# A nanobody against ribosomal protein L7

The target is 50S ribosomal protein L7 from an Acholeplasmataceae bacterium, possibly a single domain of it. The binder is a 124-residue nanobody.

Target sequence: MNRSKVLGYLGLARRANRLIAGSDAALWALSQGKARLVFIASDAARNTVNKFANKCHASNVPMINEYSSEELSKAIGKTLCKVLTVTDRGFSQAILGQLNGGIK

Starting nanobody: QVQLVESGGGLVQAGDSLTLSCAASGRTSSIKATGWFRQHPGKEREFVASIYWSLGLLYYADSVKGRFTISRDDVKNMVYLQMNSLKPEDTAVYYCAAHDVNLLSWRPEHYDYWGQGTQVTVSS

Predicted complex (target, then binder):
Amino acid sequence: MNRSKVLGYLGLARRANRLIAGSDAALWALSQGKARLVFIASDAARNTVNKFANKCHASNVPMINEYSSEELSKAIGKTLCKVLTVTDRGFSQAILGQLNGGIK
Amino acid sequence: QVQLVESGGGLVQAGDSLTLSCAASGRTSSIKATGWFRQHPGKEREFVASIYWSLGLLYYADSVKGRFTISRDDVKNMVYLQMNSLKPEDTAVYYCAAHDVNLLSWRPEHYDYWGQGTQVTVSS
Repeated sequence: MNRSKVLGYLGLARRANRLIAGSDAALWALSQGKARLVFIASDAARNTVNKFANKCHASNVPMINEYSSEELSKAIGKTLCKVLTVTDRGFSQAILGQLNGGIK
Repeated sequence: QVQLVESGGGLVQAGDSLTLSCAASGRTSSIKATGWFRQHPGKEREFVASIYWSLGLLYYADSVKGRFTISRDDVKNMVYLQMNSLKPEDTAVYYCAAHDVNLLSWRPEHYDYWGQGTQVTVSS
């Protein structure tokens, strides 16, 4: 897993207005079919992780729970962020490739 | 409820190939991810490979990348782990695991369903 590249892509996506922050924003994006990839902070409560896992499952959107709130917040220049949603397919695909994924 | 059964383990020589199979039964339509984990003697389970069914994503641990291939048979609800160029350090109990949410995870605690494991022993 290439953590610094993933976090770098989140910063770029934020500046390009292709990433939204917050739980309500994520739920909205999922309901509108705009969510492409969701980050839930690794230090988020299990109830929150399970809620978003279920919502992402319903929308067939991948979810990642491997980055702390501190890491996510610093990546996008904010504080206290526990949920980030990537809304762009290009950024989403770039990030998924950096998660050490194999293509079959 | 989902049941997982691994098969294909055994004793092989270094450099050999081996294919592990994972058969899923029960509410298999709920499975979103299937993964392989392994446990070396006296160690914690570690991630080997995963496949995300509807997302079409595959992930491998660095220690097996290029040697192992995860694949699936959609009709039979089977997931396979092809292990090539086996080394003595690949000796472990291999577990098939699954979860029913679209969570990209390499941690055992995120997988809800587990098989009983199959032993792979690679002698030098």

The site centers on a target loop running from N60 to Y67, flanked by one helical stretch bearing A53 and H57 and another bearing L96, L99 and N100. Numbering is sequential along each chain, not by an antibody scheme.

All structures and binding effects here come from prediction, not from laboratory tests. Each trial edits the incumbent, the best nanobody so far, and is compared with it.

## CDR1 and CDR3 along the target loop

Trial 1. Given S30T/K32H/L104A/W106H, predicted binding drops sharply. The variant has no reliable pose. In the starting design, L104 rests on target P62 and I64, W106 on target E66 and L99, and K32 on target H57, which S30 only grazes. Shrinking two large hydrophobic side chains is a plausible cause, though the CDR1 edits cannot be excluded.

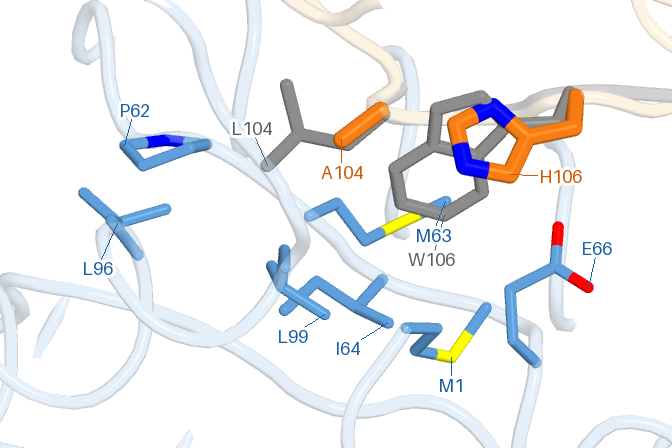
L104A/W106H laid onto the earlier pose near target P62, I64, E66 and L99, with old side chains gray, new ones orange and target residues blue. Here and below, any dashes link polar atoms that lie close in one sampled model; some don't hold up in repeat predictions, and the text doesn't count them.

Trial 2. The way I see it, N102L/L104I is a predicted gain for binding. Both CDR3 positions keep their backbone hydrogen bonds with target M63, pairing like a β-strand. L102 lies against target N60 where asparagine hydrogen-bonded, and I104 still covers target P62 and I64. Binder S105 gains a hydrogen bond to target E66, while L55 leaves target N60. Added hydrophobic burial and isoleucine's preference for strands could each contribute. Both edits carry forward.

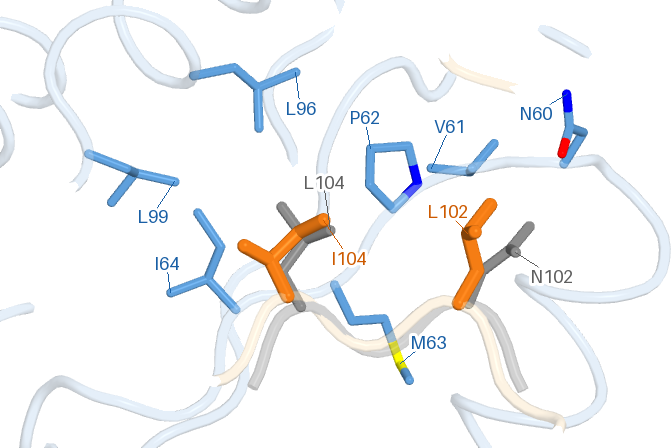
N102L/L104I beside target N60, P62, M63 and I64.

## CDR2 and position 102

Trial 3. Note on G56D/L57V/L58I/Y59E: modelled binding goes far down. No dependable pose emerges. In the incumbent's CDR2, G56 and L58 make no lasting contact, but L57 leans on target L96, and Y59 hydrogen-bonds to the L96 backbone while covering target L99 and N100. A shorter side chain and a carboxylate probably suit these leucines poorly.

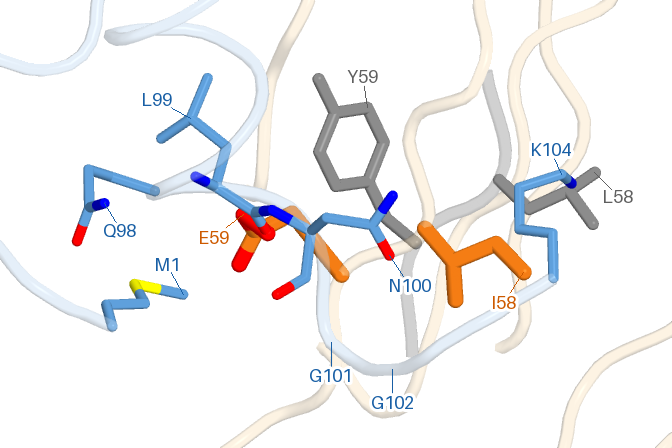
Y59E and L58I near target L99, N100 and G101.

Trial 4. Expected effect on affinity, L102E: detrimental. Glutamate keeps the backbone pairing with target M63 and the contact with N60, and also reaches V61. Binder F47, Y59 and D62 pick up contacts near the target's C-terminus, but K32 loses target H57 and L103 loses target I64. I infer that position 102 pays for shielding a charge from water without a salt bridge in return.

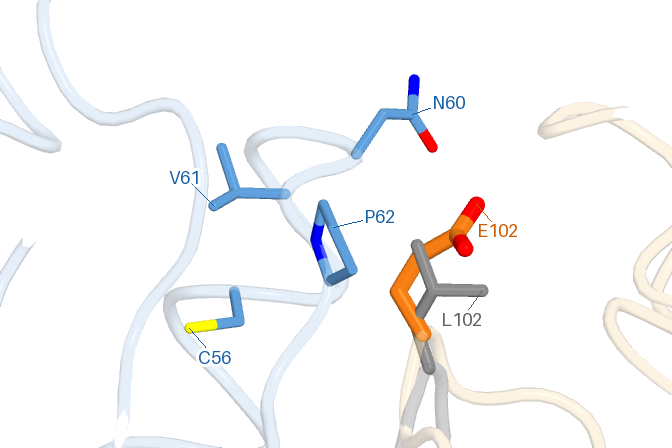
L102E among target C56, N60, V61 and P62.

Trial 5. S54T/L55V/G56A/Y59W is predicted to be strongly unfavorable. The complex cannot be placed with confidence. Beforehand, S54 brushes target N60, L55 sits on target P62, and Y59 bonds to the target L96 backbone. Tryptophan lacks tyrosine's hydroxyl, valine has less reach than leucine, and replacing G56 may strain the loop. The trial does not separate these possibilities.

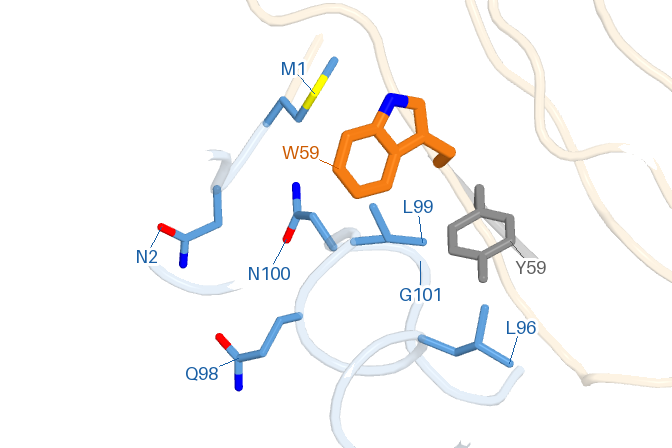
Y59W near target L96, L99 and N100.

## Around target H57 and M63

Trial 6. With K32S, predicted binding to the target rises. Lysine in CDR1 merely lies against target H57, whereas serine hydrogen-bonds to it. This single edit earns the credit, perhaps because a short polar side chain meets the imidazole without immobilizing a long, charged one. S32 joins the incumbent.

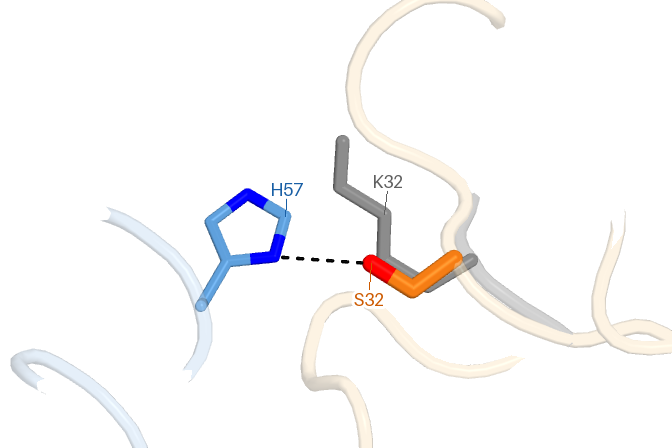
K32S next to target H57.

Trial 7. I read S30G/S54T/Y59A/L103F as a large loss for computed binding. G30 and T54 hold no stable contact, so the hydrogen bond from position 54 to target N60 goes. A59 only skims the helix that tyrosine bonded to, and F103 keeps target M63 and N65 but loses I64. The S32 bond to target H57 and the V101 contact with target A53 also vanish. These scattered losses outweigh, it seems, the new contacts from L57 to target L99 and W106 to target E66.

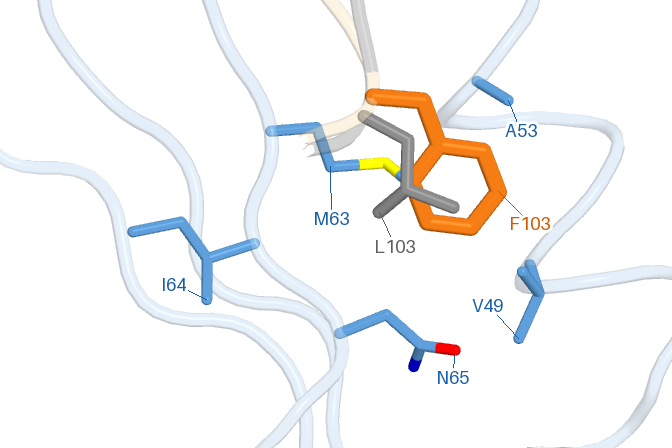
L103F near target A53, M63, I64 and N65.

Trial 8. Note on S32K/L58T/L102N/I104L: predicted binding falls steeply. No trustworthy pose remains. The edits undo the serine bonded to target H57, the leucine on target N60 and V61, and the isoleucine on target P62 and L99. The result is the starting sequence plus L58T. Since the start does dock, threonine may add a cost, although the incumbent's L58 has no persistent contact to explain it.

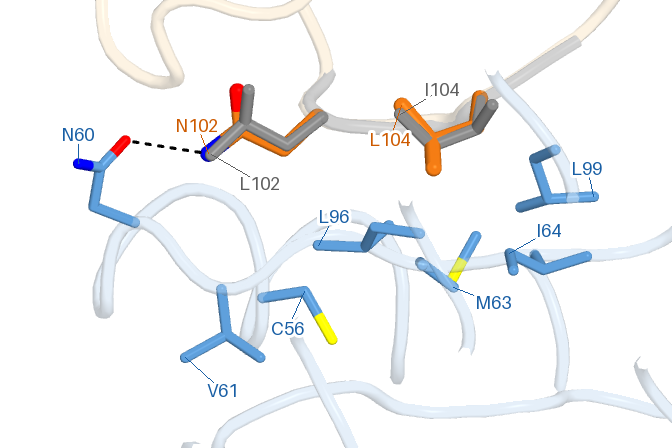
L102N/I104L near target N60, V61, M63 and L99.

## The aliphatic side chains of CDR2 and CDR3

Trial 9. Predicted effect on affinity, L58I/Y59L/V101L/L103I: beneficial. L59 stays on target L99 but gives up tyrosine's backbone bond, and I58 just reaches target N100. L101 moves from target A53 to H57, while I103 takes over A53 and keeps M63, releasing I64 and N65. The L102 backbone now bonds to target H57, and binder D62 and W106 engage target M1. Hydrogen bonds from S32 and S54 disappear, so neither looks essential. A better overall fit is my inference, with no edit singled out. All four carry forward.

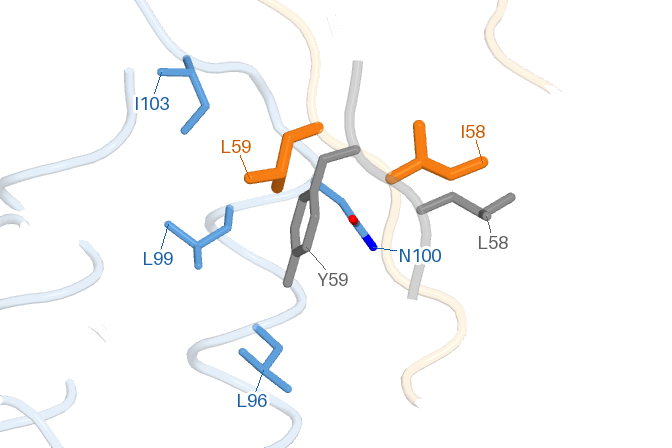
Y59L and L58I beside target L96, L99 and N100.

Trial 10. S54H/L57V/L59A/S105L comes out as highly unfavorable in the prediction. The nanobody finds no convincing placement. The edits shorten the leucines resting on target L96 and L99, remove the hydroxyl bonded to target E66, and add bulk near target N60. Losing hydrophobic cover and a polar partner together is a likely explanation.

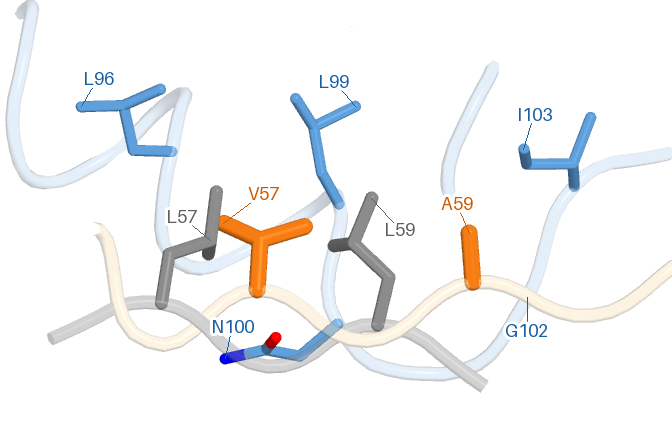
L57V/L59A facing target L96, L99 and N100.

Trial 11. Modelled binding, given L102I/I104E, drops a long way. The pose becomes uncertain. In the incumbent both positions pair with the target M63 backbone, with L102 spanning target N60, V61 and P62, and I104 covering P62 and I64. A carboxylate on that nonpolar patch is the likelier problem, but branching at 102 is not tested alone.

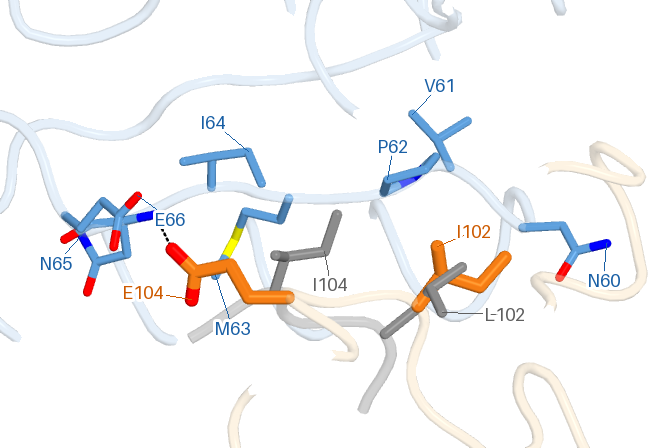
L102I/I104E along the target loop from N60 to E66.

## Positions near target H57 and N100

Trial 12. To my eye, D100H is a non-event for predicted binding. Aspartate at this CDR3 position scarcely meets target H57, while histidine both contacts and hydrogen-bonds to it. Binder W106 loses target M1, which may offset the gain. An extra hydrogen bond need not improve a design, and the incumbent keeps D100.

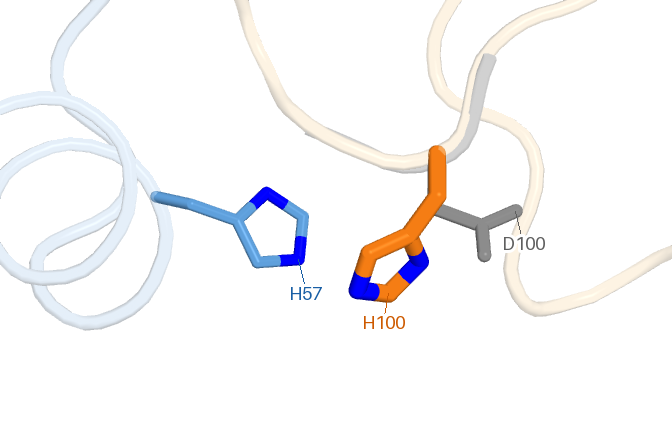
D100H next to target H57.

Trial 13. Note on D100E/L102Y: expected binding goes down heavily. E100 makes no regular contact. Y102 reaches target C56 and H57 and hydrogen-bonds to N60, but loses leucine's backbone pairing with M63 and its contacts with V61 and P62. Binder L101 slips from target H57 to A53. The ring may be too large to let the backbones pair.

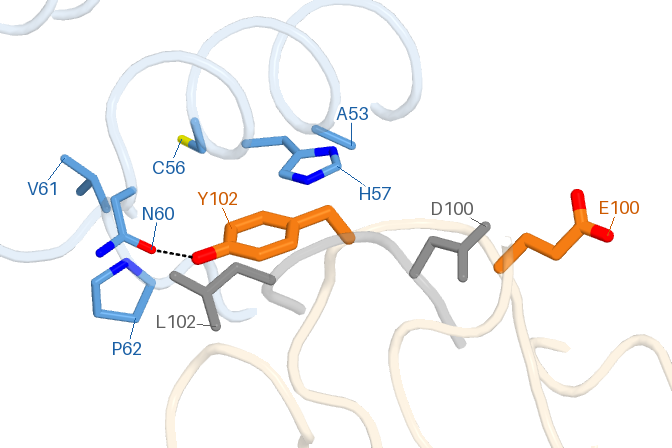
D100E/L102Y near target C56, H57, N60 and P62.

Trial 14. Effect on affinity, I58L: none expected. Isoleucine brushes target N100, and leucine brushes target L99, N100 and G102. Either isomer seems to serve at this edge, which suggests that the gain in trial 9 comes mainly from its other edits. I58 stays.

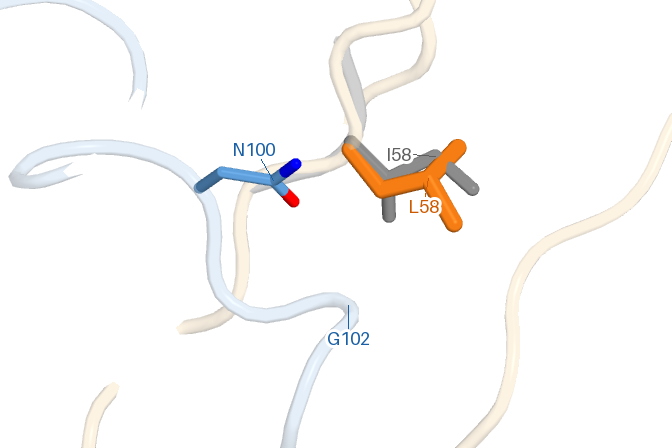
I58L near target N100 and G102.

Trial 15. T34V/I58T/L59Y/L101I is computed to be unfavorable. Position 34 stays clear of the target, and T58 loses its faint contact. Y59 recovers the bond to the target L96 backbone, and S54 the bond to target N60. However, I101 shifts from target H57 to A53, and hydrogen bonds from binder D62, L102 and W106 to target M1, H57 and E66, respectively, are lost. Reversing part of trial 9's rearrangement may be the cost.

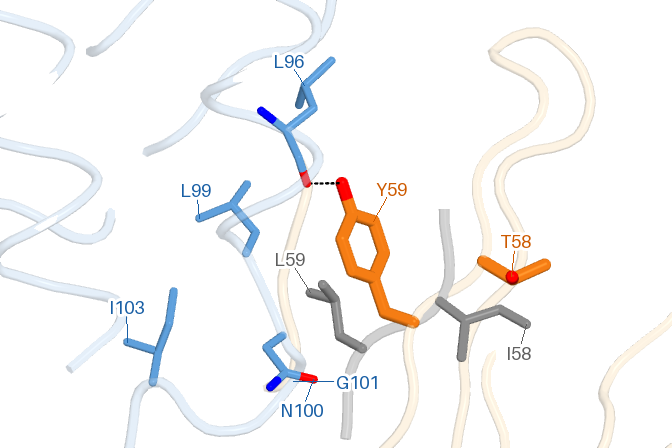
L59Y and I58T beside target L96, L99 and N100.

## CDR3 from target H57 to E66

Trial 16. Under L59Y/W106S, predicted binding drops. Y59 touches target M1 and L99. S106 preserves the hydrogen bonds to target E66 but none of tryptophan's packing against M1, E66 and L99, and binder R107 loses its salt bridge to E66. This suggests the indole's bulk matters beyond hydrogen bonding, although L59Y may share the blame.

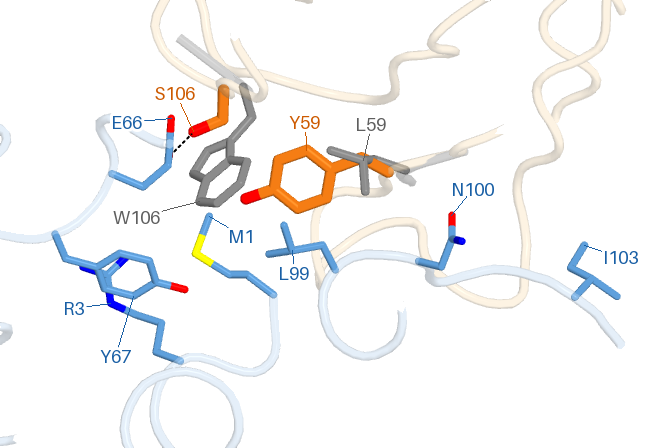
W106S and L59Y near target M1, E66 and L99.

Trial 17. As I see it, L59Y/L102N/I103L/I104L is a loss for modelled binding. The backbone pairing with target M63 survives, and L104 covers the same residues as isoleucine. N102 gives up target V61 and P62, L103 leaves target A53, and the contacts from D62 and W106 to target M1 and from S105 to target E66 go. Hydrogen bonds return at binder S32, S54, Y59 and N102, but apparently do not compensate.

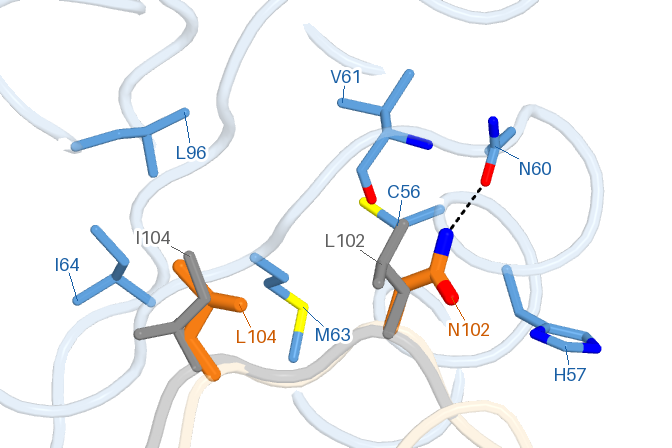
I104L and L102N near target H57, N60, M63 and I64.

Trial 18. Note on I58L/D100E/L101V/L102G: computed binding goes down markedly. L58 and E100 remain peripheral, and V101 touches both target A53 and H57. G102 only grazes H57, losing the packing on target N60, V61 and P62 and the backbone bond with M63. Glycine is the main suspect, since it removes the side chain and can loosen the strand.

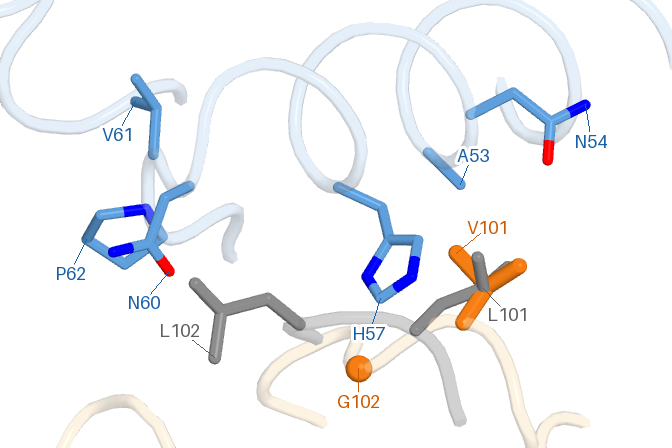
L102G/L101V near target A53, H57, N60 and P62.

Trial 19. Predicted effect on affinity, S105T: essentially none. Threonine keeps serine's hydrogen bond to target E66, while binder H110 loses its packing on target N65. Either small hydroxyl residue appears adequate, and S105 stays.

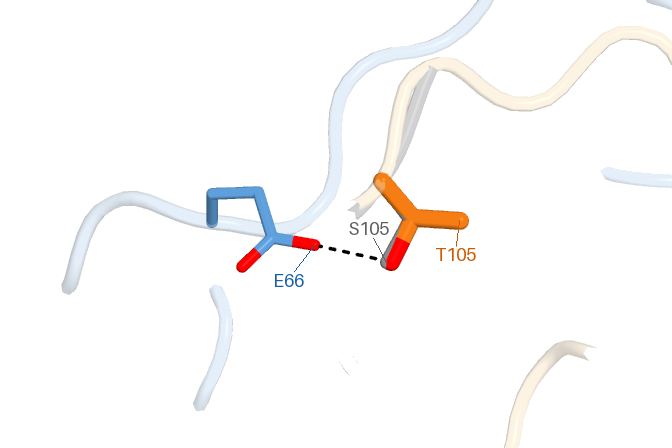
S105T next to target E66.

## What the target wants

The best design is the incumbent from trial 9, carrying K32S/L58I/Y59L/V101L/N102L/L103I/L104I. Its predicted binding is far better than the start's, and its interface is modelled with confidence.

Final nanobody: QVQLVESGGGLVQAGDSLTLSCAASGRTSSISATGWFRQHPGKEREFVASIYWSLGLILYADSVKGRFTISRDDVKNMVYLQMNSLKPEDTAVYYCAAHDLLIISWRPEHYDYWGQGTQVTVSS

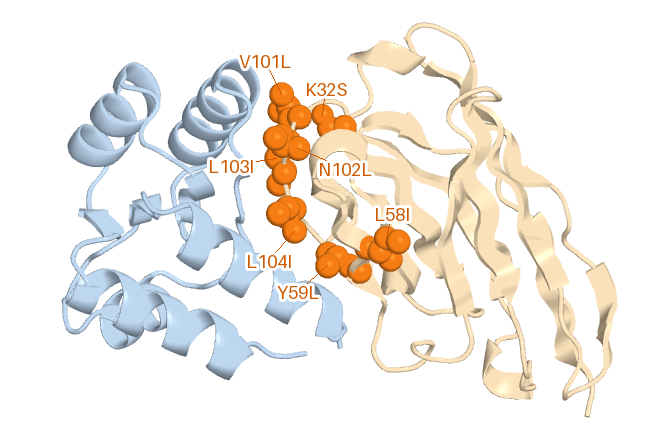
The whole final complex, target pale blue and binder pale orange, with side chains that differ from the start as orange spheres.

The predictions favor a CDR3 that pairs with the target M63 backbone through positions 102 and 104, with medium-sized aliphatic side chains along it. L101 meets target H57, L102 covers target N60 to P62, I103 lies on target A53 and M63, and I104 on target P62 and I64. Beyond these, the favored arrangement has a small hydroxyl at 105 for target E66, tryptophan at 106 across target M1, E66 and L99, and R107 and H110 supplying polar contacts to target E66 and N65.

In CDR2, leucines at 55, 57 and 59 cover target P62, L96 and L99, and framework D62 and K65 bond to the target backbone at M1 and N100. Serine is preferred to lysine at binder position 32. Position 58 accepts leucine or isoleucine, and 100 aspartate or histidine.

The predictions argue directly against glutamate at 102. On evidence from combined edits only, they also disfavor glycine or tyrosine at 102, acidic residues at 59 or 104, and smaller side chains at 57, 104 or 106 or alanine at 59. Overall they favor intact backbone pairing and hydrophobic cover over additional side-chain hydrogen bonds.